# Side-chain swaps in a minibinder against globin CTT-X

The target is globin CTT-X, a hemoglobin from the midge Chironomus thummi thummi.

Target sequence: DPEWHTLDAHEVEQVQATWKAVSHDEVEILYTVFKAHPDIMAKFPKFAGKDLEAIKDTADFAVHASRIIGFFGEYVTLLGSSGNQAAIRTLLHDLGVFHKTRGITKAQFGEFRETMTAYLKGHNKWNADISHSWDDAFDKAFSVIFEVLES

Starting binder, 91 residues: GGDDAADLAELRRELRRIFRRLAASGGIDHVGAVLALHRLADRFADNPDAQALIEDFRQFMLDFLPEFGWYPIEPVSAEAAERLLDEFFNR

A model of the two together, with the target as the first chain:
């Protein structure tokens, strides 16, 4: 099970630097997630059952990508600020509550993690240190989110 | 305390400001709202009534998350926001 913990400064630096390389790609990241995992796309009322290629360039898709991937970027940003741990936990709790009401599963969060990790790896020089730092970042977030999903 | 009563009055004003920004942004300012609530909790750490009010207010905001929507977000009118705030503080 993922556990709550505080990333050290080196891990935060690696996560933030590698995120910066893709932080402007919100639409492409969400598209990549939906393409790889149609079961995730099916959970979005505005997009369920539609042709992904047709919706990719729409304003609605851009707004959703900005919110979803943008929140992920906010999480990464907050990791670098000392004293934010309680606020981070609250935000992750609220995210968990929201996704539980939509019937999002632990497996689907795992699918997002898998796709995001692959995307990051494809857009950065990558090594075991960076991989471990991202594992810690995801484990931290999932520790709270999964606790809410299972409640 | 009299300091406690002044603290709660100030806290209520700050909570109204937080919700007004959240409502006007259609929920986009959720991260900012959570950060602001935690700063208020730290500021009033020695005031149990303030802590209880902050927690109640957090639940009030969470109860309306689907209405504000993380996706899609629909702004709440200023009039509706004030009505919700009045109902919360007069509970």
């Amino acid at each position: 099970d993922p556990e709550w913990h505080t990333l050290d400064a080196h891990e935060v630096e690696q996560v933030q630097a590698t995120w910066k390389a893709v932080s402007h790609d919100e639409v492409e990241i969400l598209y990549t997630v939906f393409k790889a995992h149609p079961d995730i796309m099916a959970k979005f009322p505005k997009f369920a059952g539609k042709d992904l290629e047709a919706i990719k360039d729409t304003a609605d898709f851009a707004v959703h990508a900005s919110r979803i991937i943008g929140f992920f970027g906010e999480y990464v940003t907050l990791l670098g600020s000392s004293g934010n741990q309680a606020a981070i936990r609250t935000l992750l709790h609220d995210l968990g509550v929201f996704h539980k009401t939509r019937g999002i599963t632990k497996a689907q969060f795992g699918e997002f993690r898998e796709t995001m990790t692959a995307y990051l790896k494809g857009h950065n020089k990558w090594n075991a240190d960076i991989s471990h730092s991202w594992d810690d970042a995801f484990d931290k977030a999932f520790s709270v989110i999964f606790e809410v999903l299972e409640s | 305390g009299g300091d406690d009563a002044a603290d709660l009055a100030e806290l209520r004003r700050e909570l109204r400001r937080i919700f007004r920004r959240l409502a006007a942004s259609g929920g986009i300012d959720h991260v900012g709202a959570v950060l602001a609530l935690h700063r208020l909790a730290d500021r009033f750490a020695d005031n149990p009534d303030a802590q209880a009010l902050i927690e109640d207010f957090r639940q009030f905001m969470l109860d309306f998350l689907p209405e504000f929507g993380w996706y899609p977000i629909e702004p709440v009118s200023a009039e509706a926001a004030e009505r919700l705030l009045d109902e919360f503080f007069n509970r």

The target's site is mostly helical, mixing hydrophobic residues such as F71, L78, L91 and F98 with polar T90 and charged R67, D94 and R102. Every structure, gain, loss and neutral effect here is computed rather than measured. Each mutant is made from the current lead, the best design so far.

## I28G/F68Y

What happens when binder helix 2 takes I28G and helix 3 takes F68Y? Predicted binding is stronger, and this mutant becomes the current lead. Glycine gives up most of isoleucine's contact with target R67. However, Y68 lies against target F71 and F98, whereas F68 had no lasting partner. The aromatic contacts may outweigh the loss, though neither swap is tested alone.

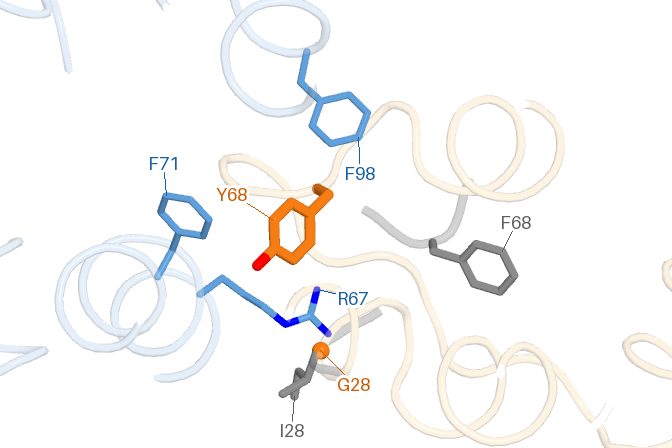
I28G/F68Y with target R67, F71 and F98, the old binder overlaid on the new pose (old side chains gray, new orange, target blue). Each close-up shows one of several predicted models, with close polar atoms joined by dashes; a bond that most other predictions lack is treated as absent in the text.

## V31I/Y68N

How does V31I in helix 2 fare alongside Y68N? The pair underperforms badly in silico and is dropped. I31 keeps valine's contacts with target F71, E74 and L91, while small, polar N68 loses hold of target F71 and F98. Removing the ring seems the likelier cause.

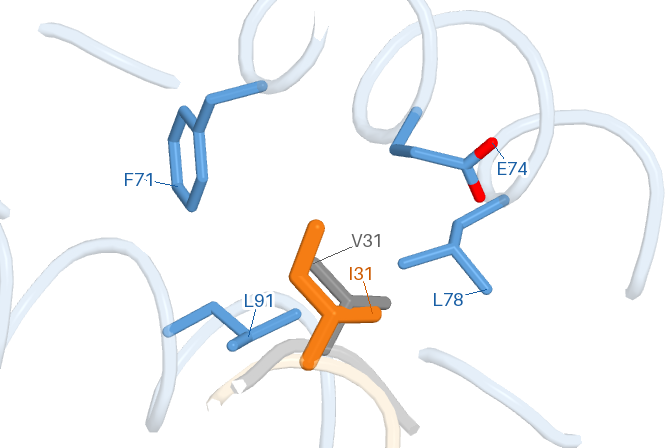
V31I with target F71, E74, L78 and L91.

## E67D/I73P

What about E67D in helix 3, with I73P in the following loop? Predicted binding is essentially unchanged, so the current lead stays. The shorter acid loses a faint contact with target R102, and proline settles closer to target R67. Both original residues were peripheral, which may explain the tolerance.

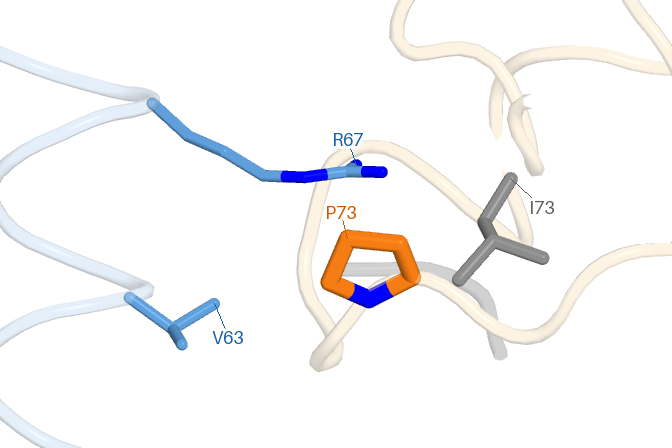
I73P with target V63 and R67.

## L62V/E67R

Does helix 3 gain or lose from L62V/E67R? The swaps are predicted to destabilize the complex and are not kept. L62 rested against target D94 and F98, but the shorter valine only grazes D94 and V97, suggesting that reach matters. The binder's new arginine finds no consistent partner.

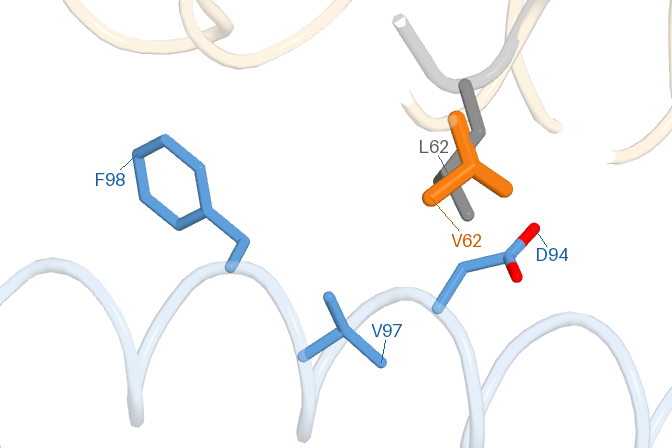
L62V with target D94, V97 and F98.

## V34A/I73S

What follows from shrinking two side chains with V34A/I73S? Predicted binding is far weaker, and the mutant is discarded. In helix 2, V34 covered target A87, T90 and L91, while I73 only brushed target R67. Lost hydrophobic packing is plausible, but the mutant cannot be placed reliably enough to read its contacts.

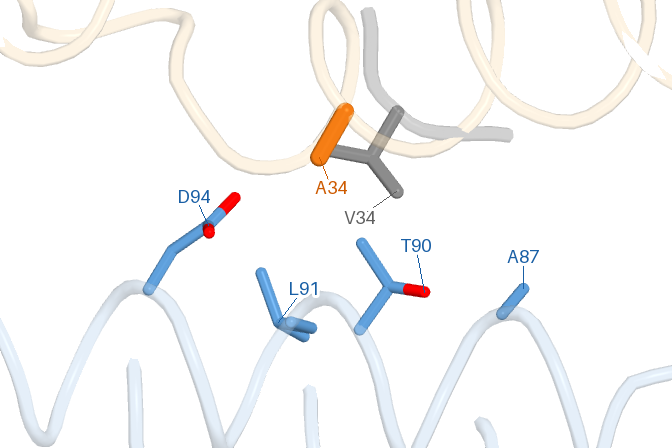
V34A with target A87, T90, L91 and D94.

## H38V

What does H38V do alone in helix 2? It is predicted to destabilize the complex greatly, so histidine stays. Valine still meets target A86 and A87 but loses both the packing and the hydrogen bond to T90. Binder L62 also slips off target F98. Histidine's polar ring probably suits the threonine hydroxyl in a way valine cannot.

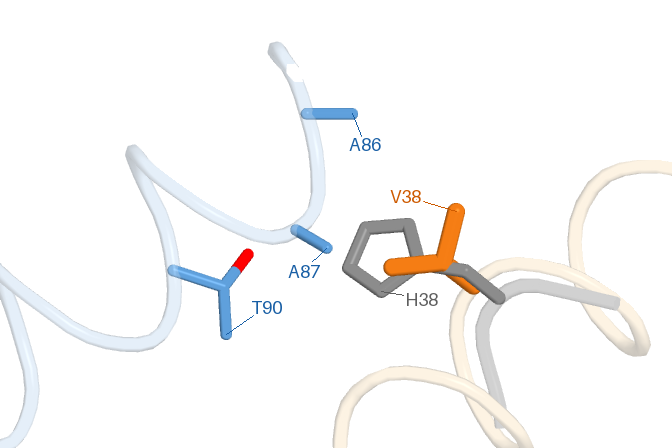
H38V with target A86, A87 and T90.

## H30N/L35V

How does helix 2 respond to H30N/L35V? The mutant underperforms in silico and is set aside. H30 hydrogen-bonded to target D94, whereas N30 merely skims target L91. V35 preserves leucine's contact with target L78, so the lost bond is the more likely cost.

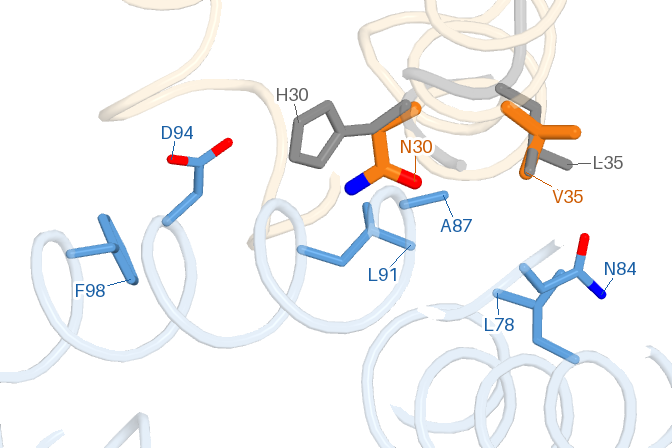
H30N/L35V with target L78, N84, A87, L91, D94 and F98.

## V31A/L65M

Which way does V31A go when paired with L65M in helix 3? Predicted binding becomes much weaker, and neither swap is kept. A31 retains target E74 and L91 but no longer reaches F71. Methionine fits against target F98 more closely than leucine did, apparently too little to make up for the gap.

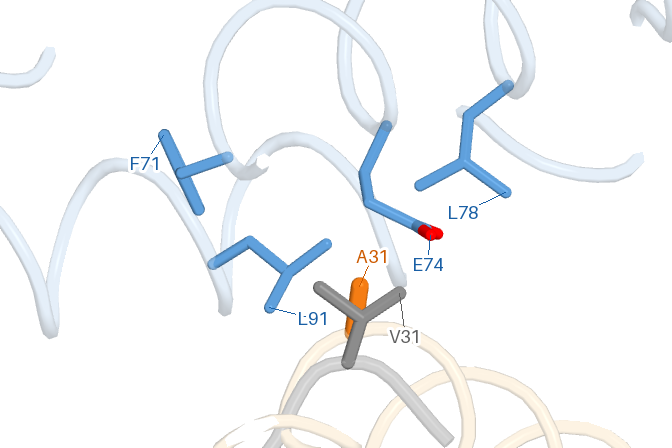
V31A with target F71, E74, L78 and L91.

## L62H/P66H

What comes of putting two histidines into helix 3 with L62H/P66H? The current lead outperforms this mutant in silico and remains. H62 keeps target D94 but loses F98, and H66 meets target T101 where proline grazed F98. More polar side chains may suit that hydrophobic patch poorly, even though binder W70 gains contact there.

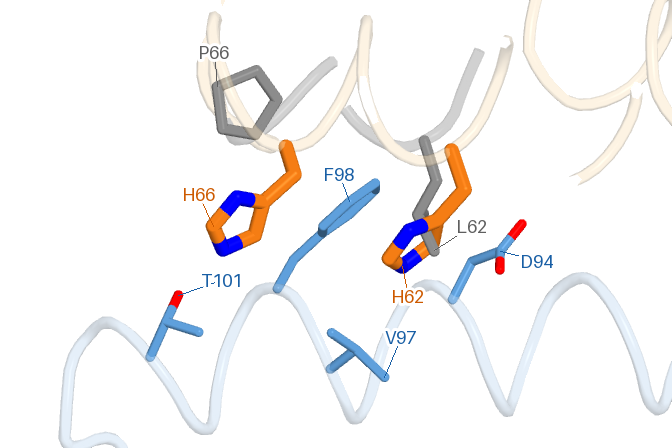
L62H/P66H with target D94, V97, F98 and T101.

## P72A

What does P72A do in the binder's loop? It is predicted to stabilize the complex and is carried forward. Alanine gives up proline's contacts with target V63, H64 and R67, and only brushes R102. Meanwhile, binder W70 leaves target F44 for I68, F71 and L95. Removing proline's backbone constraint may let the loop seat its tryptophan differently.

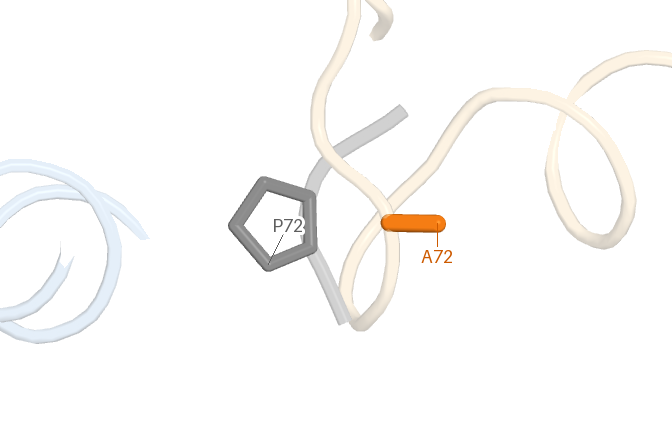
P72A, the old binder overlaid on the new pose, with no target residue near enough to draw.

## V34F/G69W

How do two added aromatic rings, V34F in helix 2 and G69W in the loop, fare? They underperform by a wide margin in silico and are dropped. V34 fitted against target A87, T90 and L91, and G69 lightly touched target R67. Crowding is possible, but the modelled placement is too uncertain to show it.

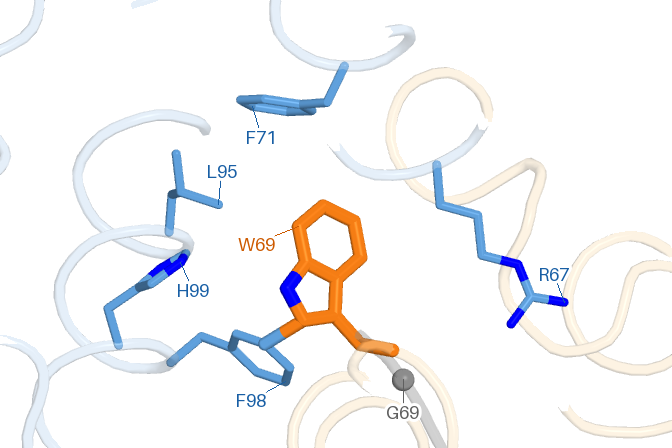
G69W with target R67, F71, L95, F98 and H99.

## R58H/L62F/P66E

What happens when helix 3 takes R58H/L62F/P66E? The mutant outperforms the current lead in silico and replaces it. H58 stays against target T90 and trades arginine's salt bridge to D94 for a hydrogen bond. F62 covers target D94 and V97, as leucine did. E66 exchanges proline's contact with target F98 for a salt bridge to R102.

Binder W70 also sheds its recent hydrophobic contacts and forms a backbone hydrogen bond to target R67. The new charge pair may help, but no single swap can take the credit.

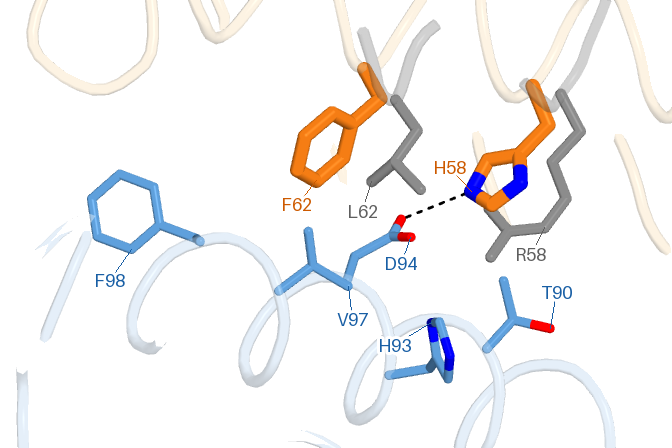
R58H/L62F with target T90, H93, D94, V97 and F98.

## H38E/E66R

What is the effect of changing charges with H38E/E66R? Predicted binding is far weaker, so both are rejected. H38 hydrogen-bonded to target T90, and E66 paired with target R102, which an arginine could repel. With no dependable model of this complex, that explanation remains a guess.

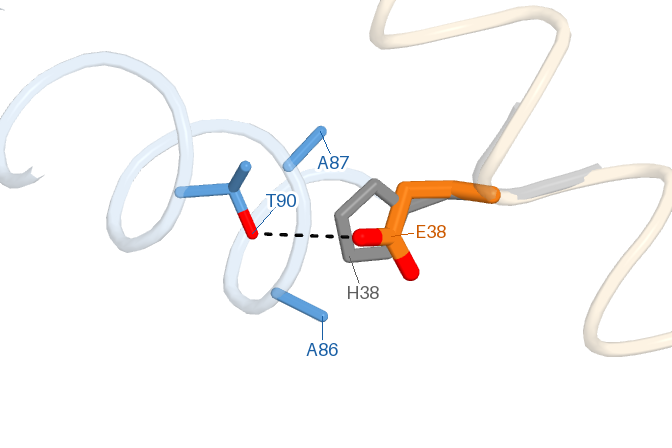
H38E with target A86, A87 and T90.

## G26N/V34M/E66V

Where does the loop swap G26N lead when combined with V34M/E66V? Together they are predicted to destabilize the complex, and none is kept. N26 preserves the backbone hydrogen bond to target R67, and M34 still meets target T90 and L91. V66 touches target F98 but forfeits the R102 salt bridge, while binder H30 loses target D94. These polar losses may account for the decline.

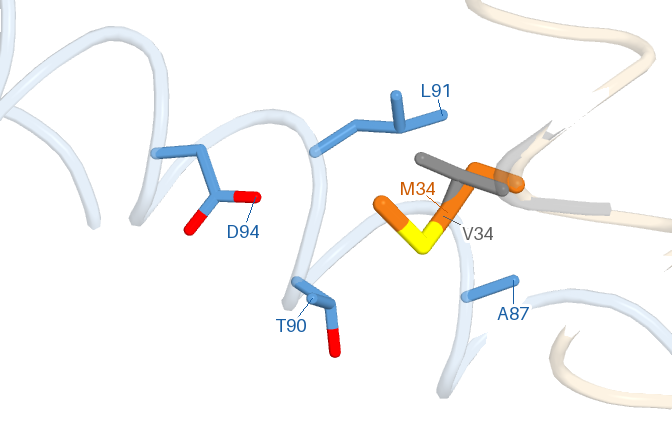
V34M with target A87, T90, L91 and D94.

## H30Y/L35V

How does L35V fare with H30Y as its companion? Predicted binding is stronger, making this the current lead. Y30 keeps histidine's contacts with target L91 and D94, including the hydrogen bond. V35 retains target L78 but loses N84. The contacts do not clearly explain the gain, though comparison with H30N/L35V, made on an earlier lead, points toward tyrosine.

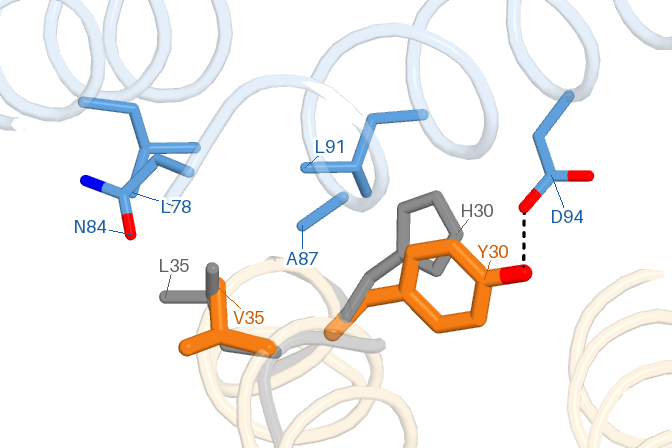
H30Y/L35V with target L78, N84, A87, L91 and D94.

## V31L/V34A/F62M

What does reshaping three hydrophobic residues with V31L/V34A/F62M bring? The mutant underperforms severely in silico and is discarded. V31 contacted target F71, E74, L78 and L91; V34 met target T90 and L91; and F62 covered target D94, V97 and F98. The new arrangement is too uncertain to interpret, as it was for the other mutant carrying V34A, which casts suspicion on that swap.

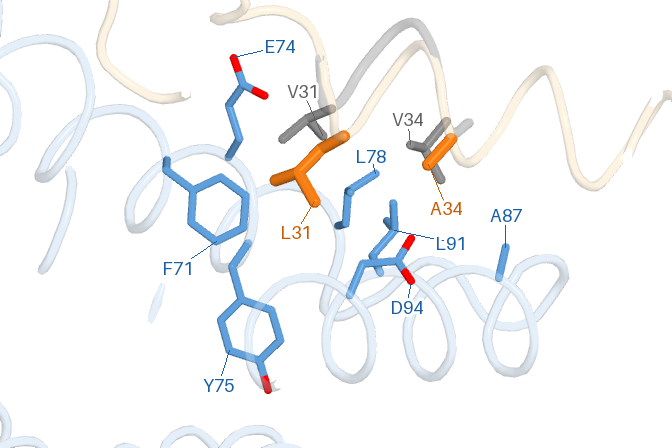
V31L/V34A with target F71, E74, Y75, L78, A87, L91 and D94.

## I28G/H30Y/L35V/R58H/L62F/P66E/F68Y/P72A

The best design carries these swaps. It far outperforms the start in silico, and its interface is modelled with confidence.

Final sequence: GGDDAADLAELRRELRRIFRRLAASGGGDYVGAVVALHRLADRFADNPDAQALIEDFHQFMFDFLEEYGWYAIEPVSAEAAERLLDEFFNR

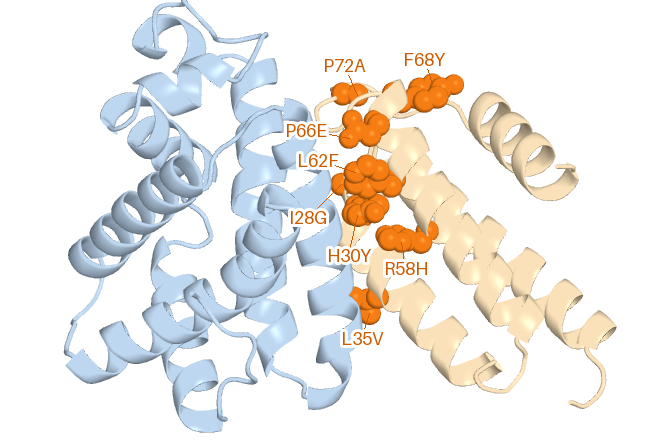
The whole final complex, with the target pale blue, the binder pale orange and side chains that differ from the start as orange spheres.

What does this target want from a binder? On helix 2, the predictions favor compact valines at 31, 34 and 35, facing the surface around target F71, L78 and L91. Flanking them are rings that can hydrogen-bond: Y30 to target D94 and H38 to target T90.

On helix 3, they favor H58 bonding to target D94, a large hydrophobic residue at 62 over target V97 and F98, and an acid at 66 opposite target R102. Y68 is worth retaining, although it is not among the final contacts. In the loop, alanine is preferred to proline at 72, with aromatic W70 and Y71 against target F98. The binder's backbone at 25, 26 and 70 holds target R67.

The predictions disfavor replacing binder H38, resizing V31 or V34, putting valine or histidine at 62, removing the acid at 66, and placing asparagine at 30 or 68. Of these warnings, only H38V rests on a swap tested alone.